Tuning a minibinder against a bacterial DUF1585 domain

A phenylalanine stands out on the helical surface of this target, a bacterial DUF1585 domain-containing protein. Two helices of the 90-residue starting minibinder gathered around its ring, while other parts of the binder reached a tyrosine, a hydrophobic patch and several arginines. All structures and binding effects described here were computed, not measured.

Target sequence: MDDTELKGVEGLRDYLTQQRKDDFLRQFCKKLLGYALGREVQLSDKPLIDEMIQGLKENQYQVNDAIIRIVTSKQFRYIRGRDLIVQD

Starting binder: DDEELEEILEQLDEEELEALLEFEAKFKDLTKEMQDMAKDYSKMLEKDLKKEGGDDPEALEDFQSDMENMIRNMTSSIVARVARRRRNRS

Modelled complex:
């Protein structure tokens, strides 16, 4: 709710455009993760999803960065038959 | 970095790699869903912009281009990289 960077209508349009990009990016990451895990995303997945979003922003939206984060995550390694045997 | 991704893919065990190949096999469906979603978000942005005093077709086109670039980057083929690595090992 801090509008100090807005320059009237033009600045507000830039803000709205960026908000819609951020919303899309979050849904993008949620869909990608859900397909990789074979399930709907859960609240416990939020930290990974946030990391995927930030990584894409920092790496020119290259999806490979998000894929690396998914395949190295506990969620990915756990679901494919790595049971609760994995300690800490 | 492409070398980092390939190194990680080589370290996956067989079950992890198989799961990733199954995931990539779904990319066509995933890509279509994301294209449909990008259209929905473009409509939402159009409504937002009209509330602020009129159309801005250049902003909408820029937004759509950004979404298409994100979706295009998903077509980077992990399967092709893995298949190339395995072929080189035979």
């Amino acid at each position: 709710m801090d509008d100090t960077e807005l320059k009237g209508v033009e600045g507000l349009r830039d803000y709205l455009t960026q908000q819609r990009k951020d919303d899309f990016l979050r849904q993008f990451c949620k869909k990608l993760l859900g397909y990789a895990l074979g399930r709907e995303v859960q609240l416990s997945d939020k930290p990974l999803i946030d990391e995927m979003i930030q990584g894409l922003k920092e790496n020119q939206y290259q999806v490979n960065d998000a894929i690396i984060r998914i395949v190295t995550s506990k969620q990915f390694r756990y679901i494919r038959g790595r049971d609760l045997i994995v300690q800490d | 970095d492409d070398e980092e991704l390939e190194e990680i893919l080589e370290q996956l065990d067989e079950e992890e790699l198989e799961a990733l190949l199954e995931f990539e096999a779904k990319f066509k469906d995933l890509t279509k869903e994301m294209q449909d979603m990008a259209k929905d978000y473009s409509k939402m942005l159009e409504k937002d912009l009209k509330k602020e005093g009129g159309d801005d077709p250049e902003a909408l086109e820029d937004f759509q281009s950004d979404m298409e670039n994100m979706i295009r980057n998903m077509t980077s083929s992990i399967v092709a990289r893995v298949a190339r690595r395995r072929r080189n090992r035979s």

Each variant was made from the best design so far and compared with it. Substitutions always refer to the binder.

The predicted affinity of the L5E/E15V/D48E variant came out about even with that of the starting design. In the binder's first helix, Leu5 had rested on target Asn64 and Ile68, whereas glutamate only grazed Asn64. Position 15 stayed peripheral, and the longer Glu48 kept the salt bridge to target Arg20 while also reaching Leu16. Losses and gains may have offset each other, and the starting design was retained.

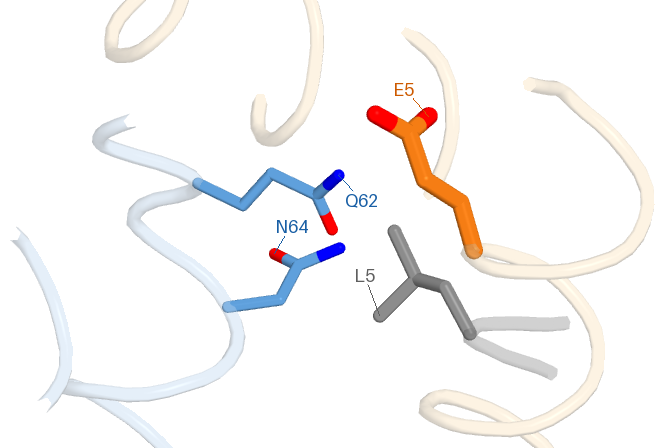
L5E near target Gln62 and Asn64, with the old binder laid onto the new pose, the old side chain gray, the new one orange and target residues blue. Throughout, dashed lines are the polar contacts of just the one model drawn; some don't hold up in repeat predictions, and the text doesn't count them.

For L30N, the predicted change in binding was an increase. Leu30, in the second helix, had lain against target Lys31, Leu32 and Tyr35, and asparagine kept only Tyr35. Nearby, binder Phe27 gained contact with target Phe28 and Tyr35. The polar replacement may have let its neighbors settle differently, though the contacts do not fully explain the gain. This became the best design so far.

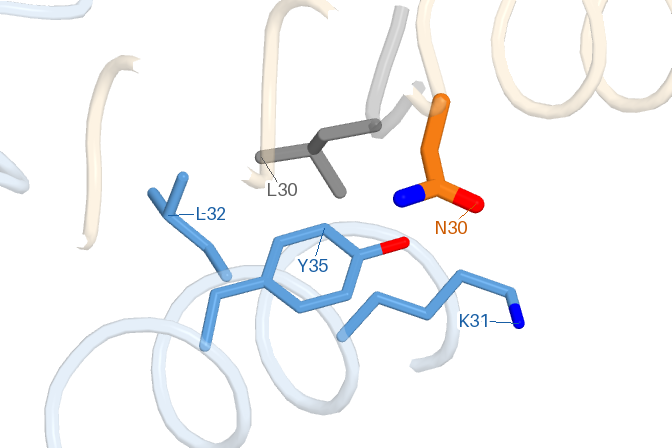
L30N beside target Lys31, Leu32 and Tyr35.

With G54A/M67A, the binder was expected to hold the target more tightly. Loop residue Gly54 had only brushed target Arg13, but Ala54 made a backbone hydrogen bond to it. In the third helix, Met67 had touched target Phe24, Leu25 and Tyr61, and alanine retained only Phe24. A less flexible loop or reduced crowding could have helped, but the effects were not separated. Both substitutions were carried forward.

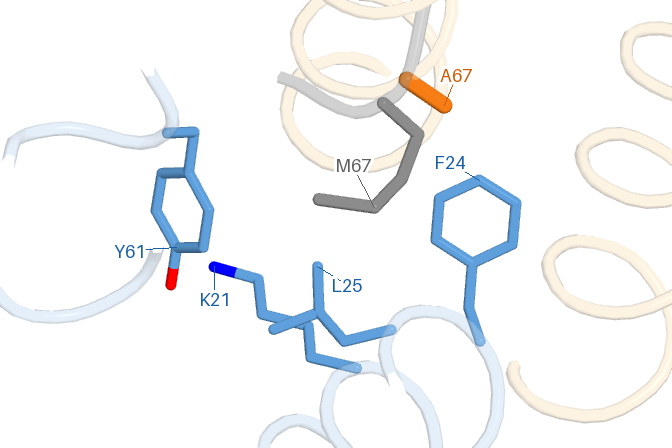
M67A with target Lys21, Phe24, Leu25 and Tyr61.

In terms of modelled binding, the E15D variant was essentially unchanged. Binder Glu15 had been only marginally in contact with target Arg80, and the shorter aspartate found no steady partner. There was apparently little to lose, and the substitution was not kept.

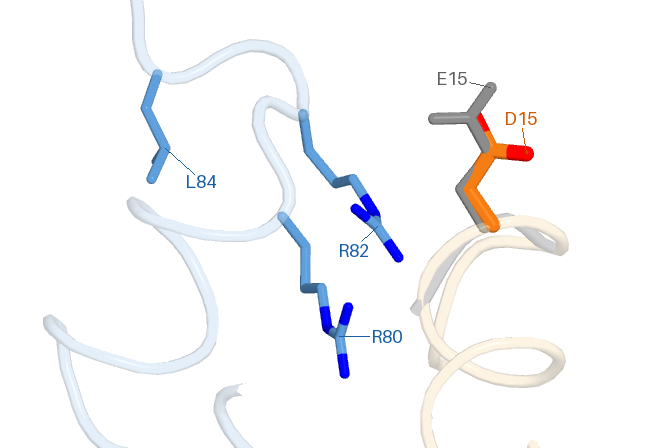
E15D near target Arg80, Arg82 and Leu84.

The computed affinity of L12F/A19F/A54L fell behind that of the best design so far. Binder loop position 12, previously without a steady partner, now reached target Val71. Phe19 kept target Phe76 but exchanged Arg80 for Ile79. Leu54 lay against target Val9, Leu12 and Arg13, without alanine's backbone hydrogen bond. That loss or the added bulk may have outweighed the new hydrophobic contacts, and the variant was dropped.

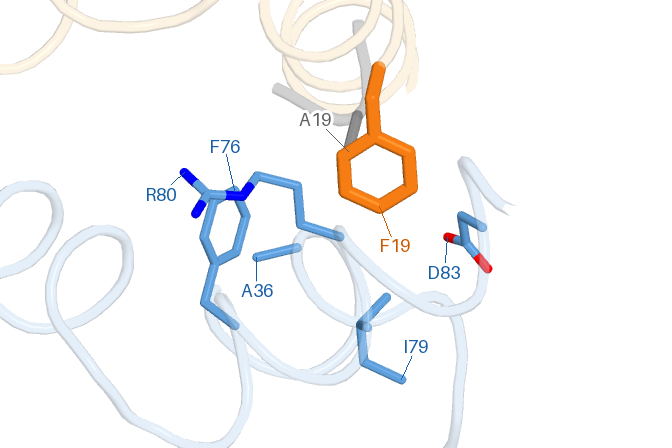
A19F among target Ala36, Phe76, Ile79 and Arg80.

Calculations on L12Q/A19K/F23L showed no real change in binding. Gln12 gained a hydrogen bond to target Arg80, while Lys19 stayed against that arginine and lost Phe76. Binder Phe23 had covered target Leu32, Tyr35 and Ala36, whereas leucine touched Ala36 and Phe76. A nonpolar replacement for the ring thus seemed tolerable in this company, but nothing was adopted.

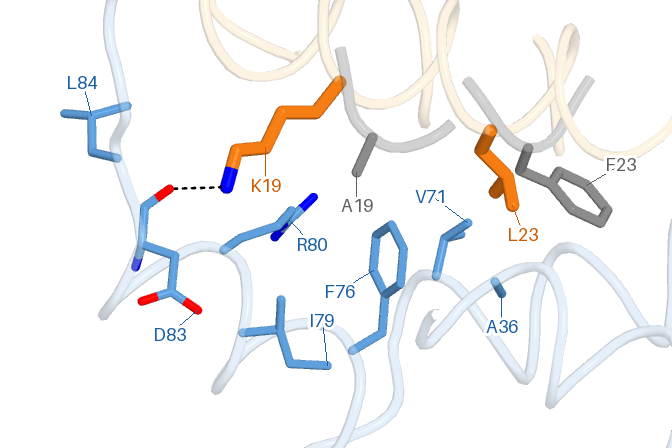
F23L and A19K near target Ala36, Val71, Phe76 and Arg80.

With L5D, the binder was predicted to bind much as before. Leu5 had spanned target Asn64, Ile67 and Ile68, and aspartate touched only Ile68. A charge is usually a poor partner for isoleucine, but binder Leu9 moved onto Ile68 and may have compensated. Leu5 stayed.

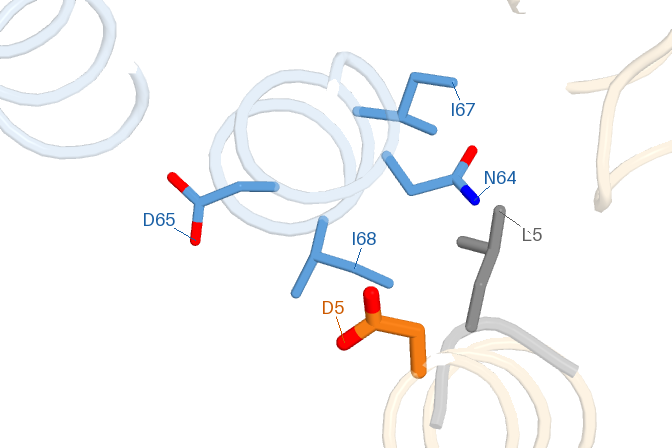
L5D beside target Asn64, Asp65, Ile67 and Ile68.

Predicted binding was likewise unchanged in the E15Q variant. The neutral amide skimmed target Arg80 and Gly81, much as glutamate had skimmed Arg80. The negative charge at this edge appeared dispensable, and the best design so far stood.

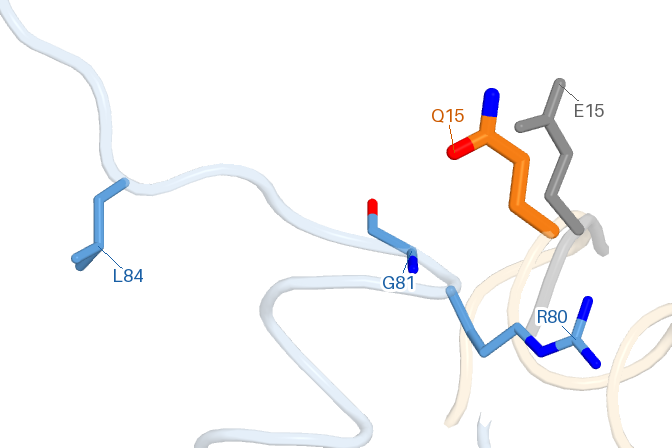
E15Q near target Arg80, Gly81 and Leu84.

The modelled affinity of the E4T variant came out level. Threonine leaned on target Ile68 just as glutamate had, suggesting that this contact near the binder's N-terminus needed neither length nor charge. It was not carried forward.

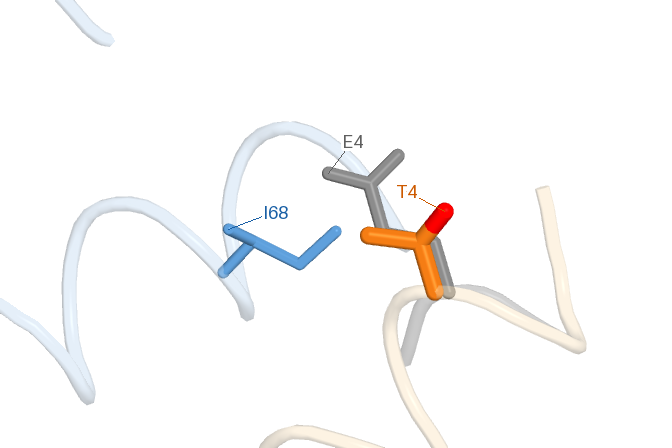
E4T next to target Ile68.

For I8L/N30E, the computed effect was a decrease in binding. Leu8 kept isoleucine's contact with target Ile68 and added Thr72, while Glu30 sat on Tyr35 as asparagine had. Elsewhere, binder Leu5 and Met74 lost target Ile67, and Ala19 lost Phe76. The substituted positions themselves offered no clear explanation, and the pair was rejected.

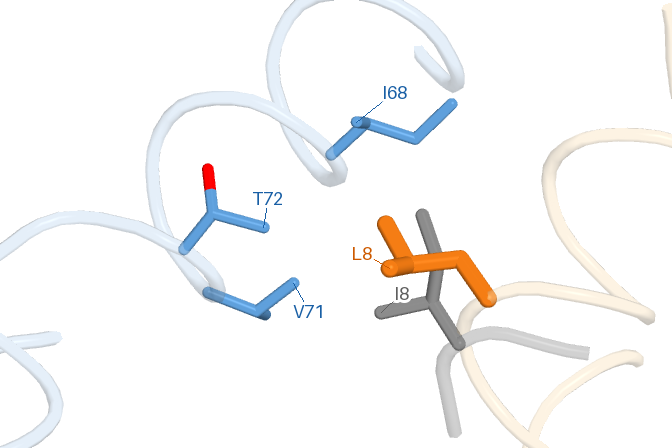
I8L with target Ile68, Val71 and Thr72.

With F23Y/D48N/F63L, the binder was expected to bind far more weakly. Tyr23 stayed on target Tyr35 and Ala36, reached Ile67, and replaced side-chain packing on Leu32 with a hydrogen bond to its backbone. Neutral Asn48 lost the salt bridge to target Arg20. In the third helix, Phe63 had covered target Arg20, Lys21 and Phe24, but leucine merely grazed Thr17. Losing both an ion pair and an aromatic cover was plausibly costly, although no single substitution could be blamed. The variant was discarded.

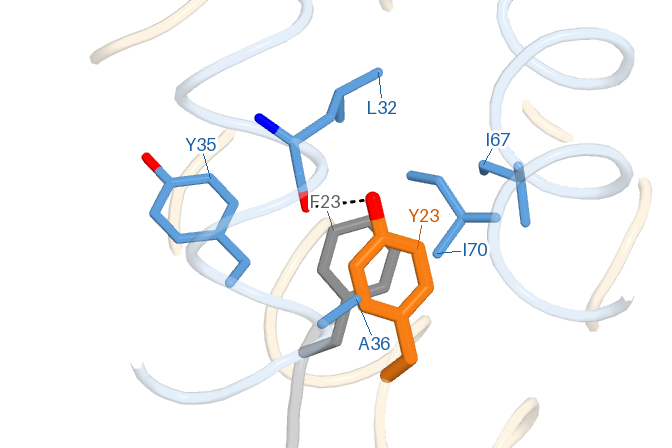
F23Y among target Leu32, Tyr35, Ala36, Ile67 and Ile70.

As for computed binding, the D2G variant was about the same. Glycine gave up the hydrogen bond from binder Asp2 to target Asn64. Such bonds at an exposed helix end compete with water and often contribute little. Asp2 was retained.

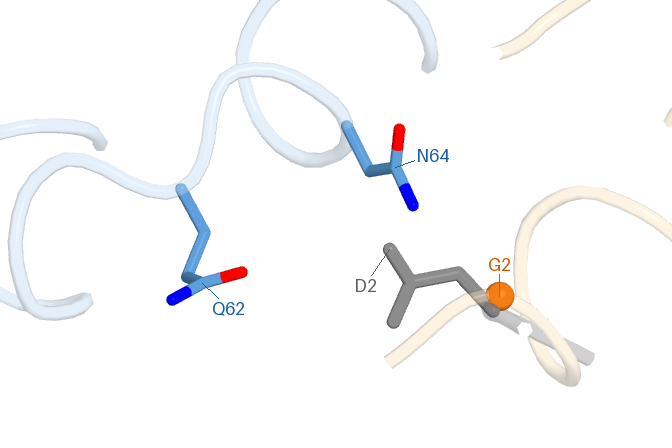
D2G near target Gln62 and Asn64.

The predicted affinity of the L49W variant came out behind. Leu49, late in the second helix, had fitted against target Arg13 and Leu16. Tryptophan kept Arg13 and formed a hydrogen bond to Thr17, but lost Leu16. The large, rigid indole probably suited this spot less well than leucine, so the new bond did not pay for the exchange. Leu49 stayed.

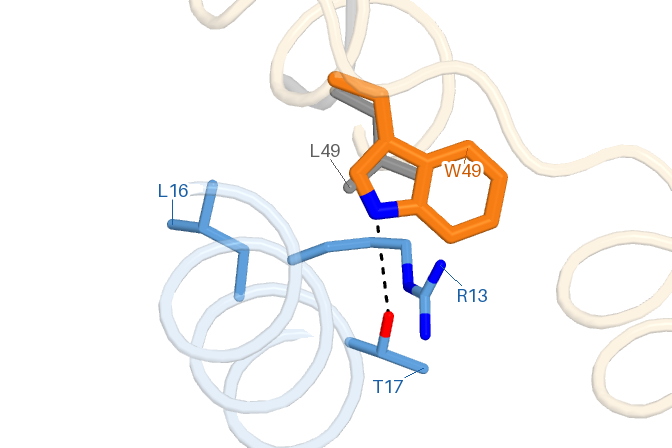
L49W with target Arg13, Leu16 and Thr17.

The calculated change in binding for E15D/S77L was negligible. This time Asp15 formed a salt bridge with target Arg82, but also lay near the like charge of Asp83. Leu77 reached target Asn64, where serine had made no steady contact. Neither an ion pair beside a repulsion nor a leucine against a polar amide seemed to offer much, and neither was kept.

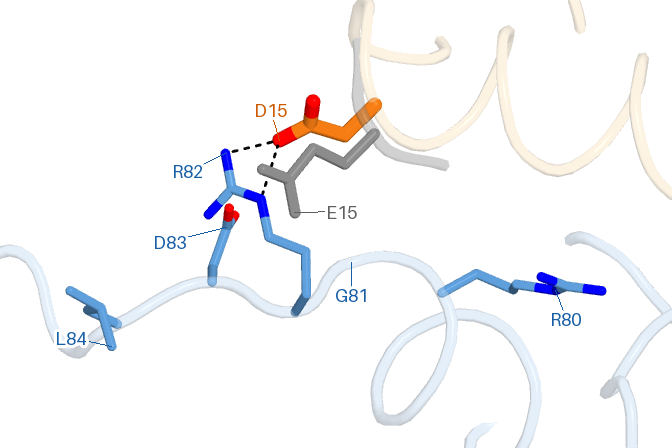
E15D beside target Arg80, Arg82 and Asp83.

With I8L/E15D, the binder was predicted to bind about as well as before. Leu8 spread from target Ile68 onto Val71 and Thr72, while Asp15 only brushed Arg80. Broader contact from the first helix brought no evident reward, and the best design so far remained in place.

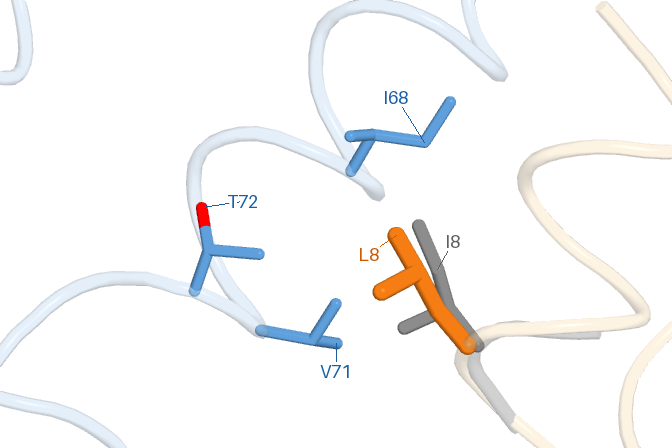
I8L against target Ile68, Val71 and Thr72.

Modelled binding was greatly impaired in the F23Y/L49A/F63Y variant. Tyr23 kept target Tyr35 and Ala36 but lost Leu32. Ala49 was too short to hold target Arg13 and Leu16, and Tyr63 kept Lys21 and Phe24 but lost Arg20. Both steep declines so far involved F23Y and a replacement of Phe63, which suggests a preference for phenylalanine at one or both positions without isolating either. The variant was set aside.

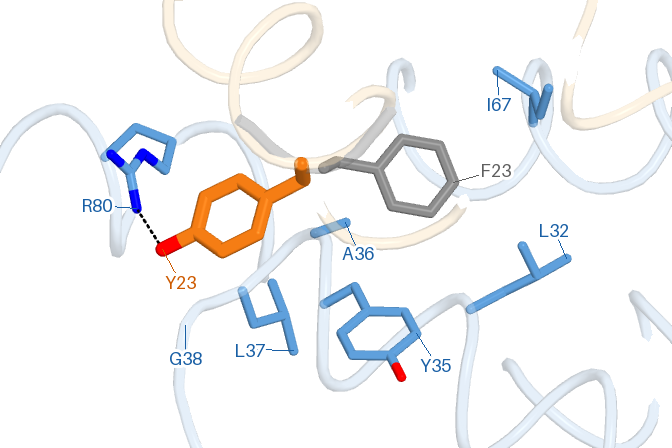
F23Y near target Leu32, Tyr35, Ala36 and Ile67.

The computed affinity of A19G/F27L/D66M came out ahead of the best design so far. Gly19 loosened alanine's contact with target Phe76 and Arg80, and Leu27 kept only Tyr35 where phenylalanine had also touched Phe28 and Leu32. Asp66 had scarcely reached target Lys21, but methionine lay across Lys21, Phe24 and Tyr61. Binder Met70 and Met74 also gained target Phe24 and Phe28, respectively. Fuller nonpolar cover of these rings is a plausible cause, though the substitutions were only tested together. All three were carried forward.

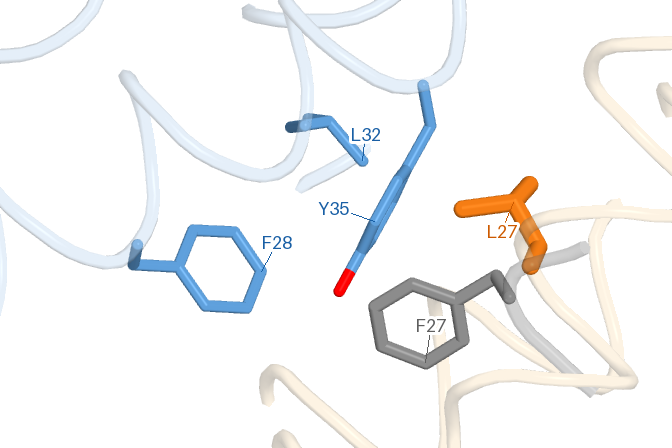
F27L beside target Phe28, Leu32 and Tyr35.

For I8L/E15D/N30E, no appreciable change in binding was predicted. Leu8 matched isoleucine on target Ile68 and Thr72, Asp15 stayed marginal, and Glu30 remained on Tyr35, although binder Glu33 lost its hydrogen bond to that tyrosine. The earlier penalty for I8L/N30E therefore seemed to depend on the surrounding sequence. None of these was adopted.

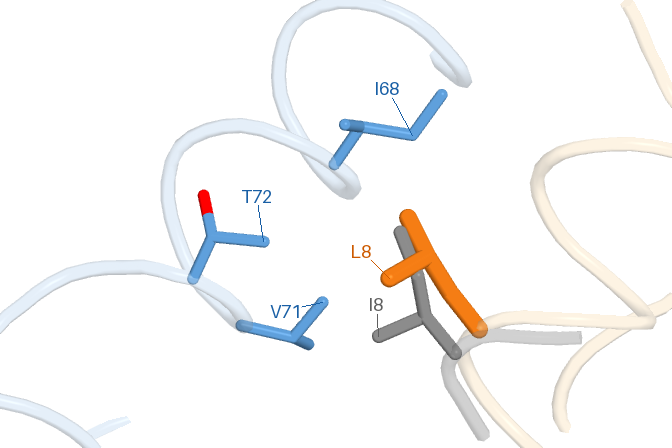
I8L alongside target Ile68, Val71 and Thr72.

The best design overall carried A19G, F27L, N30 in place of Leu30, G54A, D66M and M67A. It was predicted to bind far better than the starting design, with a confidently modelled interface.

Final binder: DDEELEEILEQLDEEELEGLLEFEAKLKDNTKEMQDMAKDYSKMLEKDLKKEGADDPEALEDFQSMAENMIRNMTSSIVARVARRRRNRS

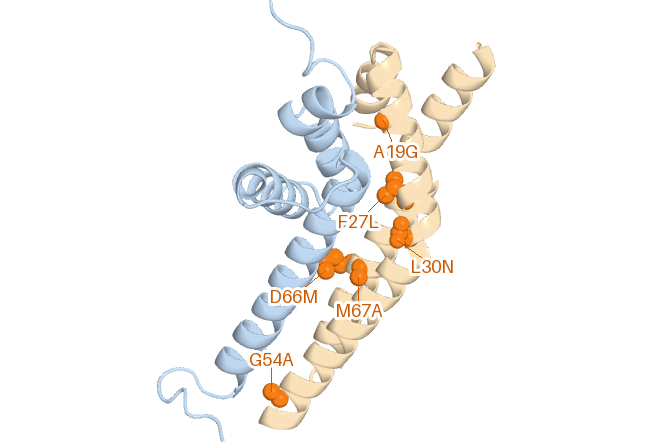
The whole final complex, with the target pale blue, the binder pale orange and side chains that differ from the start as orange spheres.

The predictions favor nonpolar cover over target Phe24, Phe28 and Tyr61, supplied by binder Met34, Met37, Tyr41, Phe63, Met66, Met70 and Met74, with room for a small alanine at 67. Around target Tyr35, they favor Phe23 and Leu27, with polar Asn30 rather than leucine, and Glu33 pairing with target Lys31. Along the target helix bearing Arg13 and Arg20, the preferred design has a medium-sized leucine at 49, alanine at 54, and acidic side chains at 48 and 56 to meet the arginines. Many of these positions were never varied alone, so their individual contributions remain inferred.

The predictions argue against tryptophan at 49, against added bulk at 12, 19 and 54 together, and most strongly against combinations that put tyrosine at 23 and replace Phe63 while giving up the charge at 48 or the reach of Leu49. Binder positions 2, 4, 5 and 15 tolerated the changes tried but offered no predicted gain. Overall, this target appears to reward side chains that fit its aromatic center more than extra contacts around its rim.